The target is an Enterococcus helix-turn-helix domain-containing protein.

Target sequence: MDTLKLIEKDYATLSLEKAAKQLGYNKNYLSNIIKQKTNKNFSTLLTEQRMKQAKFLIESSTLSIGSIIELVGLKNRTNFYKKFEAIYSKTPSAFRKMTEEP

Starting antibody, each chain numbered sequentially: VH: EVQLQQSGTVLARPGASVKMSCKASGYTFTNYLTHWVKQRPGQGLEWIGTILIFRGLKSYNQKFKGKAKLTAVTSASTAYMEVSSLTNEDSAVYYCTRQDLRSPLVMEYWGQGTSVTVSS VL: DVLMTQTPLSLPVSLGDQASISCRSSQSLLDGDEENVLEWYLQKPGQSPKLLIYKGSNLASGVPDRFSGSGSGTDFTLKISRVEAEDLGVYYCFQSSSGPTFGGGTKLEIK

Computed backbone of the complex, before any changes:
């Protein structure tokens, strides 16, 4: 429960180590609890939140895609493009062009 | 018209910290990025990092992680940068810049710079 | 980190000359494979930098048309068709595609 709140608020900088330290858990114990309760590992939940926030910035700004990736705490541009296309059926650039239409 | 007013010259000792400010005026409180740029005397420009004022999202040049800390007070349209554990390598002019989220321009507006001198 | 290499370091000119400044990046600056996230700035002595060109080739508002930007991907050029006294200073390229970085600067100065 508290881990999901941390992901929602601190997704850009959070790591499993930081979450464990802040909540007072052993890192491996926290990882197991998350998987048990959500059927997803910590990194999957974190990436989902980061992708959601990246989509928001793509829709609401003219920031470069690279800048958005960095701001939300993602690292790999190629992986971002693949995941974005898998979720939204377009490249980030194509998606932005479509949503600019008044 | 947008204006960025930076805080005044700082004389500091090694090992201290300095917190400088960048106040935006002449514009509404919309989402924007404040970028920070370092320039040592006679040297080029270095990008330090940025903060998205309305959301508090930050991105840092790896060189400055742990050295610089970016914060903001949205209601006052003011961004802050704290530089810690000062050495003479931190003696520089520090610029703030503003990027509006709906603008294709990156660093369109620049402050006048804050001069920091670190001496023993 | 993206390495930005500017050449030349210093460019002495006579007024009225054409000037050409190169910026080369270690990685492509195409954002989403379509737009170059590359800017050019001029810093005159004692002043803050001023934006000249954005997205590789677009003139910022109020910038004279004797300035032009060209290039794509990794190789970019700033040209001044006829150098005027107010054009003197240090030119920087800047990329924001990955780990934003400035080039090392090119000083445009009188012979």
């Amino acid at each position: 429960m508290d881990t999901l709140k941390l992901i929602e608020k601190d997704y850009a900088t959070l790591s499993l180590e930081k979450a464990a330290k802040q909540l007072g858990y052993n890192k491996n114990y926290l990882s197991n609890i998350i998987k048990q309760k959500t059927n997803k590992n910590f990194s999957t939940l974190l990436t989902e939140q980061r992708m959601k926030q990246a989509k928001f910035l793509i829709e609401s700004s003219t920031l470069s895609i690279g800048s958005i990736i960095e701001l939300v705490g993602l690292k790999n541009r190629t992986n971002f493009y693949k995941k974005f296309e898998a979720i939204y059926s377009k490249t980030p650039s194509a998606f932005r062009k479509m949503t600019e239409e008044p | 018209e947008v204006q960025l007013q930076q805080s005044g010259t700082v004389l500091a000792r090694p090992g201290a910290s300095v917190k400088m400010s960048c106040k935006a005026s002449g514009y509404t409180f919309t989402n924007y990025l404040t970028h920070w740029v370092k320039q040592r005397p006679g040297q080029g420009l270095e990008w330090i990092g940025t903060i998205l004022i309305f959301r508090g999202l930050k991105s840092y040049n790896q060189k400055f992680k742990g050295k610089a800390k970016l914060t903001a007070v949205t209601s006052a349209s003011t961004a802050y940068m704290e530089v810690s554990s000062l050495t003479n390598e931190d003696s520089a002019v520090y610029y703030c810049t503003r990027q509006d989220l709906r603008s294709p321009l990156v660093m369109e507006y620049w402050g006048q710079g804050t001069s920091v001198t670190v001496s023993s | 980190d993206v390495l930005m290499t500017q050449t030349p370091l210093s460019l002495p000119v006579s007024l009225g000359d054409q000037a050409s400044i190169s910026c080369r990046s270690s990685q492509s600056l195409l954002d989403g494979d379509e737009e170059n996230v590359l800017e050019w700035y001029l810093q005159k002595p004692g002043q803050s930098p001023k934006l000249l060109i954005y997205k590789g080739s677009n003139l910022a508002s109020g910038v004279p048309d004797r300035f032009s930007g060209s290039g794509s991907g990794t190789d970019f050029t700033l040209k001044i068709s006829r150098v005027e006294a107010e054009d003197l200073g240090v030119y920087y390229c800047f990329q924001s595609s990955s780990g934003p970085t400035f080039g090392g600067g090119t000083k445009l100065e009188i012979k």

All structures and binding changes here are computed predictions, not laboratory measurements.

Problem: VL Gly32 in CDR-L1 grazes the target's Arg77, Tyr81 and Ser93. What does Gly32Trp do?

Solution: It is predicted to weaken binding. The indole meets target Ile65 and Tyr81, but VL Asp31 loses its salt bridge to Arg77, suggesting that the bulk shifts the loop. The starting design remains the baseline.

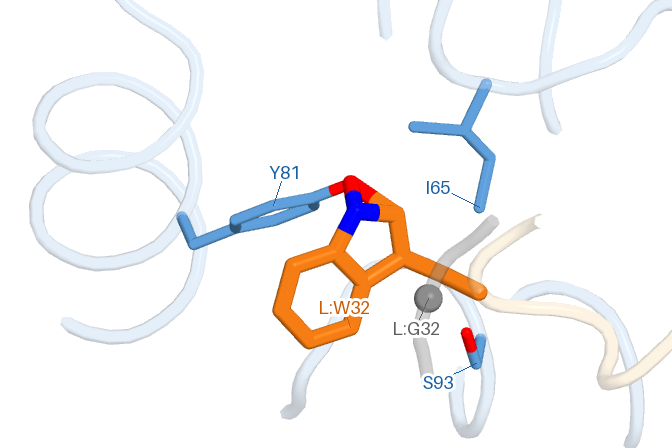
VL Gly32Trp beside Ile65, Tyr81 and Ser93, with old side chains gray, new ones orange and target residues blue. These views use one predicted model apiece and draw its polar contacts as dashes; only those that persist from model to model count as bonds in the text.

Problem: VH Leu33 in CDR-H1 touches target Leu63 and Leu71, while VH Leu101 in CDR-H3 touches Ser61 and Leu63 and hydrogen-bonds to Thr62. How does Leu33Glu/Leu101Ile fare?

Solution: Predicted binding is far weaker, and no reliable pose emerges. A charge among leucines is plausibly costly, though either substitution could be responsible.

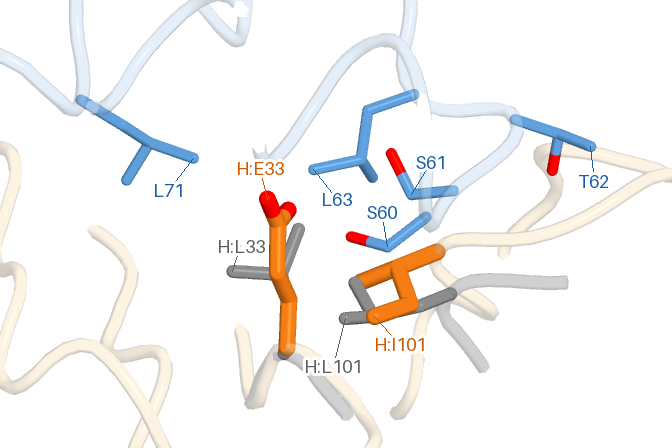
VH Leu33Glu/Leu101Ile laid onto the earlier pose, near target Thr62, Leu63 and Leu71.

Problem: VL Val37 in CDR-L1 rests against target Ser64. What follows from Val37Tyr?

Solution: The variant is predicted to bind more tightly and becomes the baseline. Tyrosine reaches Leu63 as well, probably covering more of this target loop.

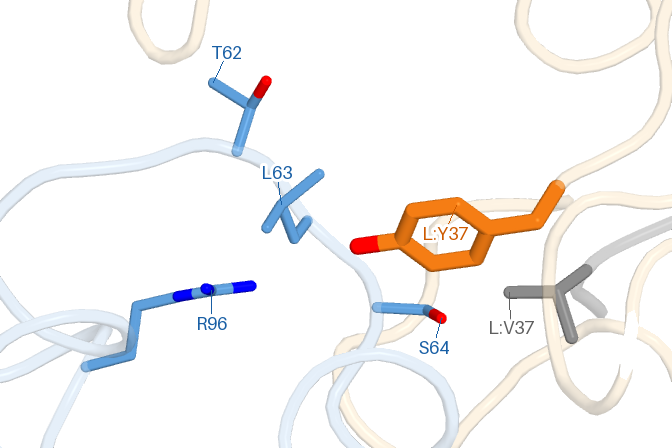
VL Val37Tyr beside target Leu63 and Ser64.

Problem: VH Ser59 in CDR-H2 hydrogen-bonds to target Glu70. What about Ser59Arg?

Solution: The predicted effect is negative. Arginine lies against Glu70 and Leu71 without forming a salt bridge, apparently a poor trade for the hydrogen bond.

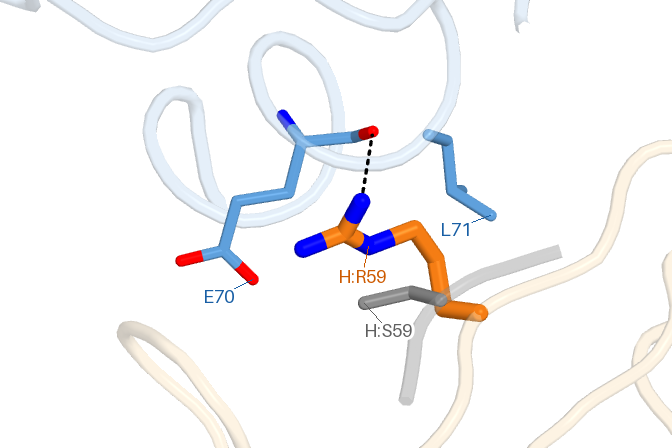
VH Ser59Arg beside target Glu70 and Leu71.

Problem: VL Tyr37 covers target Leu63 and Ser64, and the backbone of VL Ser97 in CDR-L3 bonds to Ser64. What does Tyr37Gly/Ser97Thr do?

Solution: It is predicted to weaken binding. Threonine keeps the bond while glycine makes no lasting contact, so the missing ring is the likelier cause.

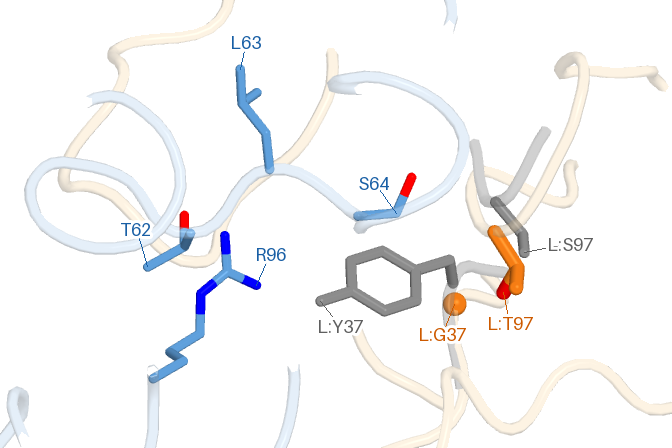
VL Tyr37Gly/Ser97Thr near target Leu63 and Ser64.

Problem: VH Arg102 in CDR-H3 skims target Ser60 and Thr62, and VL Asp33 in CDR-L1 forms a salt bridge with target Arg96. How does VH Arg102Lys/VL Asp33Asn compare?

Solution: Predicted binding hardly changes, and the baseline stands. Lysine stays peripheral and asparagine gives up the salt bridge, which seems dispensable.

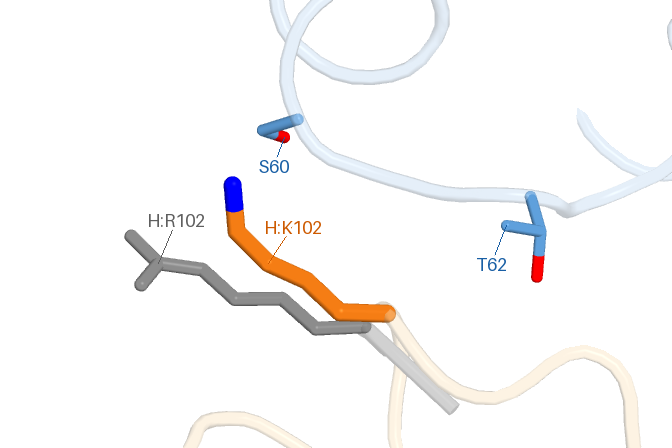
VH Arg102Lys near target Ser60 and Thr62.

Problem: The backbone of VL Ser96 in CDR-L3 bonds to target Ser64 and Ser67, while VH Arg102 remains marginal. What comes of VH Arg102Asn/VL Ser96Arg?

Solution: The variant is predicted to bind far more weakly. The backbone bonds survive and asparagine stays marginal, so the contacts offer no explanation.

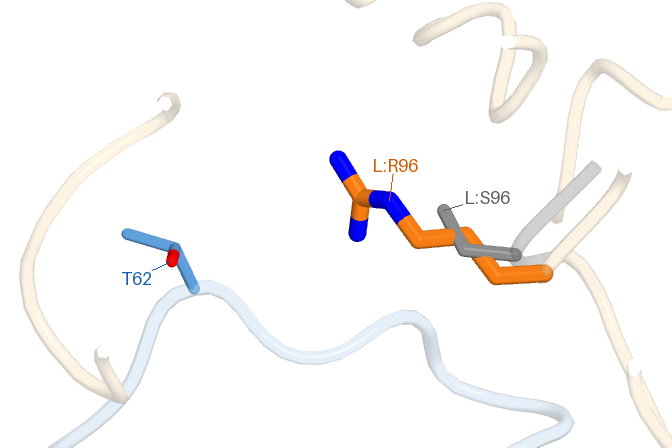
VL Ser96Arg near target Thr62.

Problem: What does VH Arg102Lys do alone, given arginine's light contact with target Ser60 and Thr62?

Solution: The predicted effect is neutral. Lysine settles against Ser60 and preserves the charge, so the two seem interchangeable.

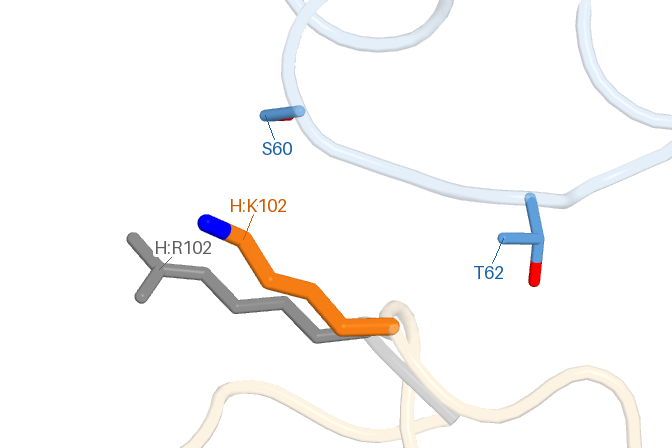
VH Arg102Lys beside target Ser60 and Thr62.

Problem: VL Ser97 holds target Ser64 through its backbone. What happens with Ser97Tyr?

Solution: Predicted binding stays level. Tyrosine keeps that bond and both touches and hydrogen-bonds to Arg77, but extra contacts need not bring a gain. Serine stays.

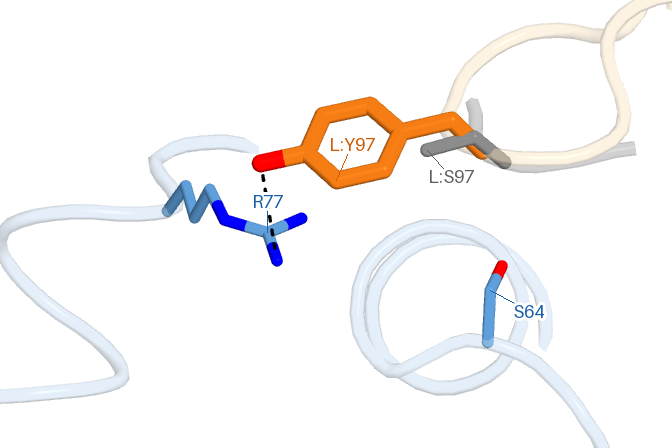
VL Ser97Tyr with target Ser64 and Arg77.

Problem: The backbone of VH Ser103 in CDR-H3 bonds to target Thr62, and VL Tyr37 covers Leu63 and Ser64. How does VH Ser103Phe/VL Tyr37Ala fare?

Solution: It is predicted to weaken binding sharply. Phenylalanine keeps the bond, but alanine scarcely reaches Ser64. Losing the tyrosine ring probably hurts again, and the phenylalanine may add to the cost.

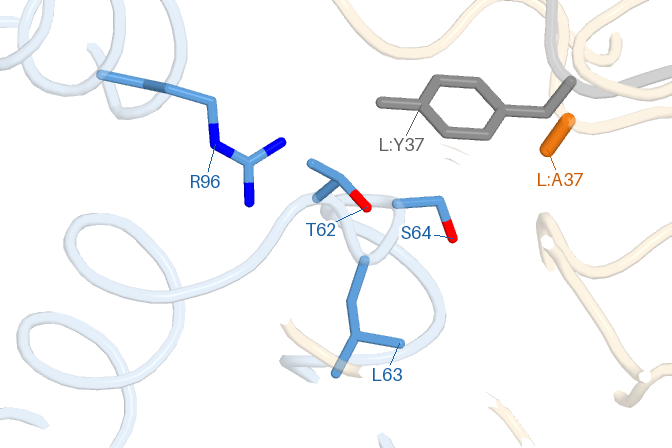
VL Tyr37Ala near target Leu63 and Ser64.

Problem: VH Leu101 engages target Ser61, Thr62 and Leu63, and VL Ser96 bonds to Ser64 and Ser67. What about VH Leu101Phe/VL Ser96Pro?

Solution: The predicted effect is negative. Phenylalanine retains leucine's contacts, whereas proline, which has no backbone NH, loses the Ser64 bond. That loss may explain the decline.

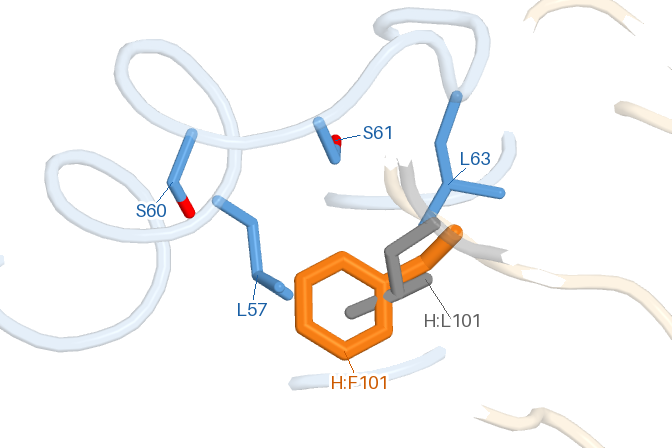
VH Leu101Phe beside target Ser61 and Leu63.

Problem: In CDR-L3, VL Ser96 makes backbone bonds to target Ser64 and Ser67, and VL Pro100 brushes Glu70. What does Ser96Asp/Pro100Lys do?

Solution: It is predicted to strengthen binding, and both substitutions enter the baseline. Both new side chains hydrogen-bond to Ser67, and aspartate keeps the backbone bond to Ser64. This polar network probably helps, though the credit cannot be divided.

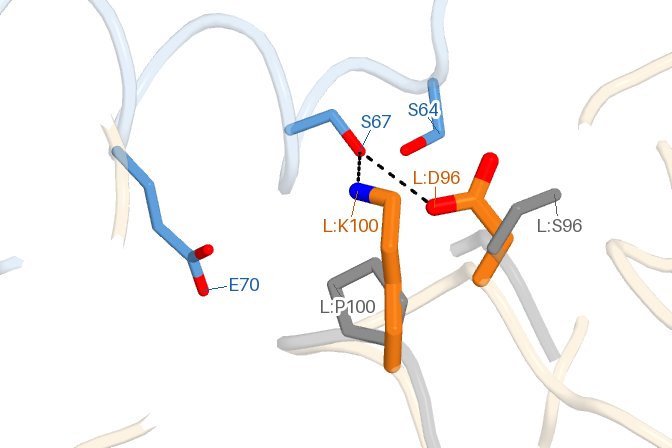
VL Ser96Asp/Pro100Lys with target Ser64, Ser67 and Glu70.

Problem: VH Arg55 in CDR-H2 bonds to target Gln53 and leans on Phe56, while the backbone of VL Ser97 now bonds to Arg77. How does VH Arg55Asp/VL Ser97Asp compare?

Solution: Predicted binding is much the same. VH Asp55 loses contact and VL Asp97 gains a salt bridge to Arg77. The effects may cancel, or both may be small.

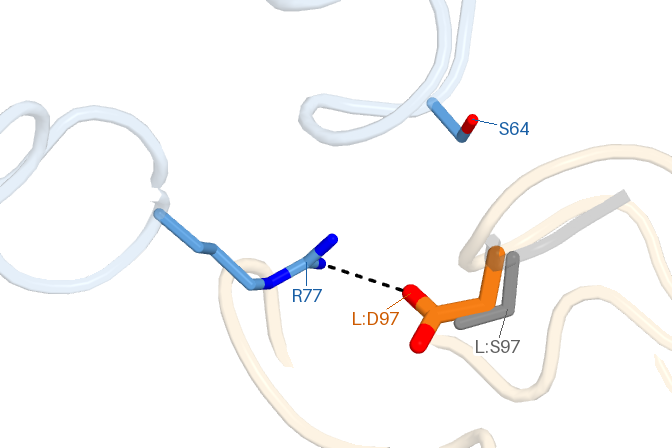
VL Ser97Asp with target Ser64 and Arg77.

Problem: VH Pro104 in CDR-H3 only just reaches target Thr62. What follows from Pro104Tyr?

Solution: The predicted effect is negligible. The ring rests against Thr62, apparently adding little.

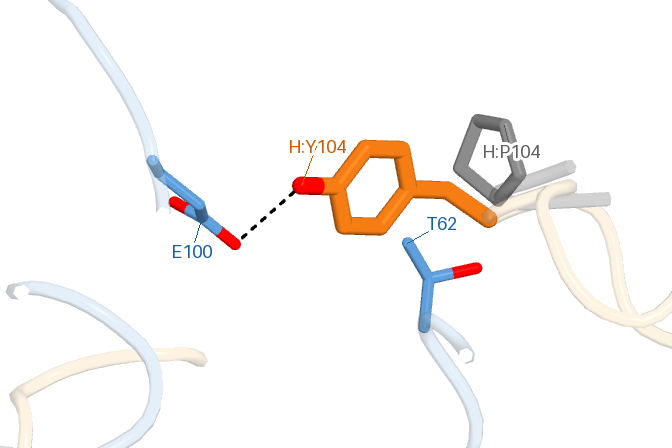
VH Pro104Tyr near target Thr62 and Glu100.

Problem: VH Leu101 spans target Ser61 to Leu63, and VL Ser98 in CDR-L3 grazes Glu70 and Arg77. What about VH Leu101Ile/VL Ser98Asp?

Solution: Predicted binding holds steady, although isoleucine loses Leu63 and aspartate sits near the like-charged Glu70. The backbone pairing with Thr62 persists. This tolerance points to VH Leu33Glu as the likelier cause of the earlier lost pose.

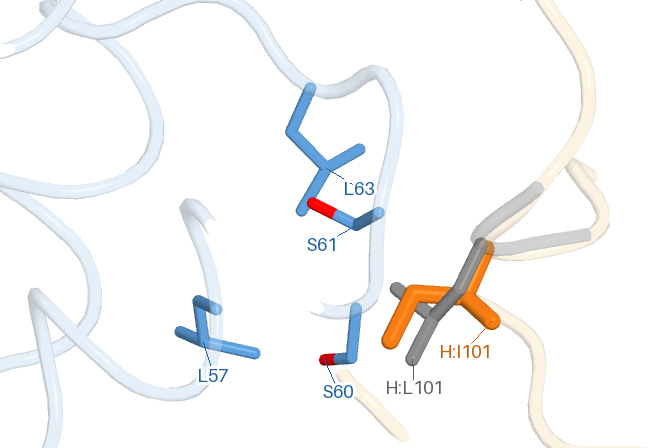
VH Leu101Ile near target Ser61 and Leu63.

Problem: The backbone of VL Gly32 now bonds to target Tyr81 and Ser93, and that of VL Ser97 to Arg77. What does Gly32Asp/Ser97Tyr do?

Solution: The variant is predicted to bind more tightly and becomes the baseline. Aspartate hydrogen-bonds to Thr91 and Ser93, tyrosine lies along Arg77, and VL Asp96 gains a side-chain bond to Ser64. Ser97Tyr was neutral on an earlier baseline, so the aspartate may matter more, but it is never tested alone.

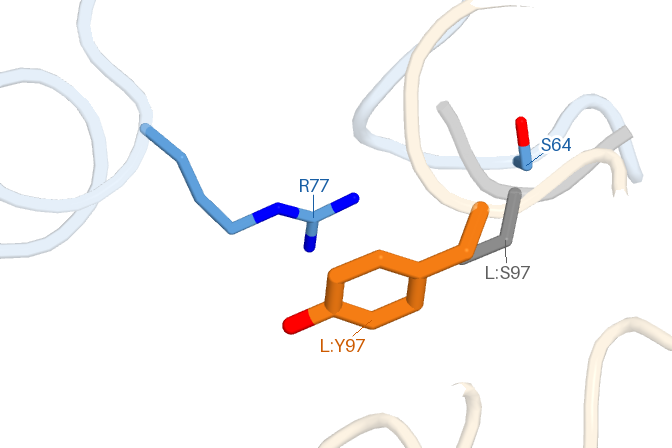
VL Ser97Tyr with target Ser64 and Arg77.

Problem: VH Leu52 in CDR-H2 skims target Leu57, and VL Asp96 bonds to Ser64 and Ser67. How does VH Leu52Thr/VL Asp96Gln fare?

Solution: The predicted effect is strongly negative. Threonine only brushes Leu71, and glutamine keeps just the backbone bond to Ser64. Losing the carboxylate's bonds is a likely cause, though the threonine may contribute.

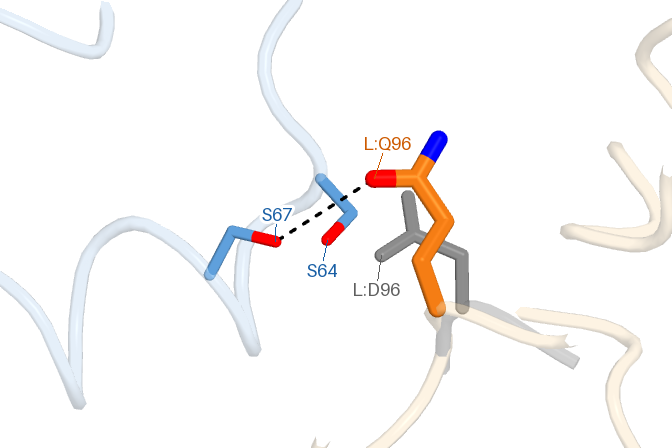
VL Asp96Gln beside target Ser64 and Ser67.

Problem: VH Lys58 in CDR-H2 grazes target Glu70 and Leu71, and VH Pro104 grazes Thr62. What comes of Lys58Ile/Pro104Tyr?

Solution: Predicted binding is essentially unchanged. Isoleucine stays marginal and tyrosine again meets Thr62, suggesting that both positions are peripheral. Neither is kept.

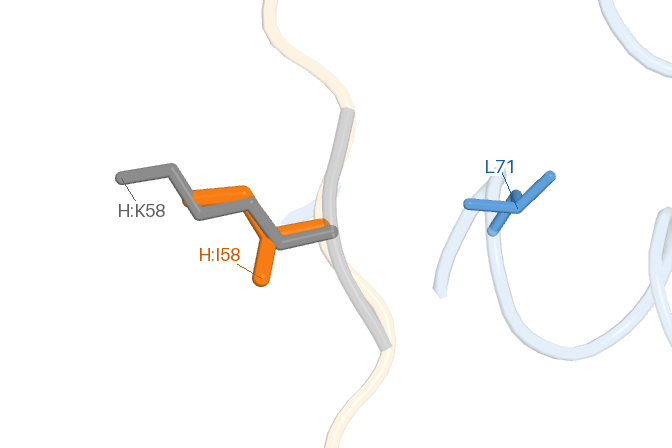
VH Lys58Ile near target Leu71.

The best design carries VL Gly32Asp/Val37Tyr/Ser96Asp/Ser97Tyr/Pro100Lys and is predicted to bind far more tightly than the start, with a confidently modelled interface.

Final sequence: VH: EVQLQQSGTVLARPGASVKMSCKASGYTFTNYLTHWVKQRPGQGLEWIGTILIFRGLKSYNQKFKGKAKLTAVTSASTAYMEVSSLTNEDSAVYYCTRQDLRSPLVMEYWGQGTSVTVSS VL: DVLMTQTPLSLPVSLGDQASISCRSSQSLLDDDEENYLEWYLQKPGQSPKLLIYKGSNLASGVPDRFSGSGSGTDFTLKISRVEAEDLGVYYCFQDYSGKTFGGGTKLEIK

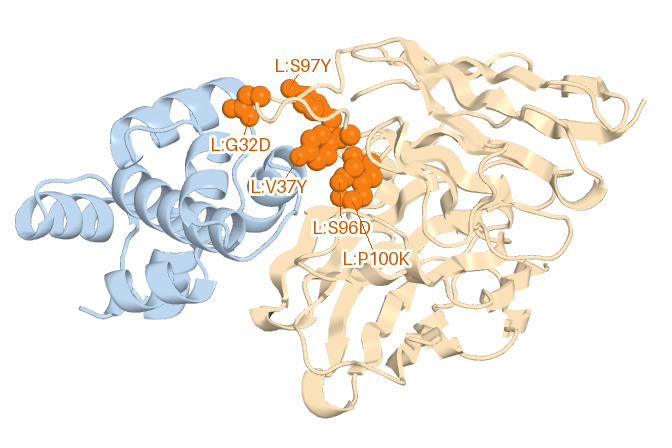
The final complex, with the target pale blue, the binder pale orange and substituted side chains as orange spheres.

The predictions favor a binder that grips the target's loop from Ser61 to Ser64 and the helix after it. Hydrophobic side chains at VH 33 and 101 cover Leu63, the backbones of VH 101 and 103 hold Thr62, and a tyrosine at VL 37 lies against Ser64.

The polar surface nearby favors hydrogen-bonding partners: aspartate at VL 96 for Ser64 and Ser67, lysine at VL 100 for Ser67, and aspartate at VL 32 for Thr91 and Ser93. Target Arg77 is met by VL Asp31 and Tyr97. VH 58, 102 and 104 tolerate some change without predicted gain.

The predictions disfavor tryptophan at VL 32 and arginine at VH 59. On the less certain evidence of paired substitutions, they also disfavor a negative charge at VH 33, a tiny residue at VL 37, and arginine, proline or glutamine at VL 96.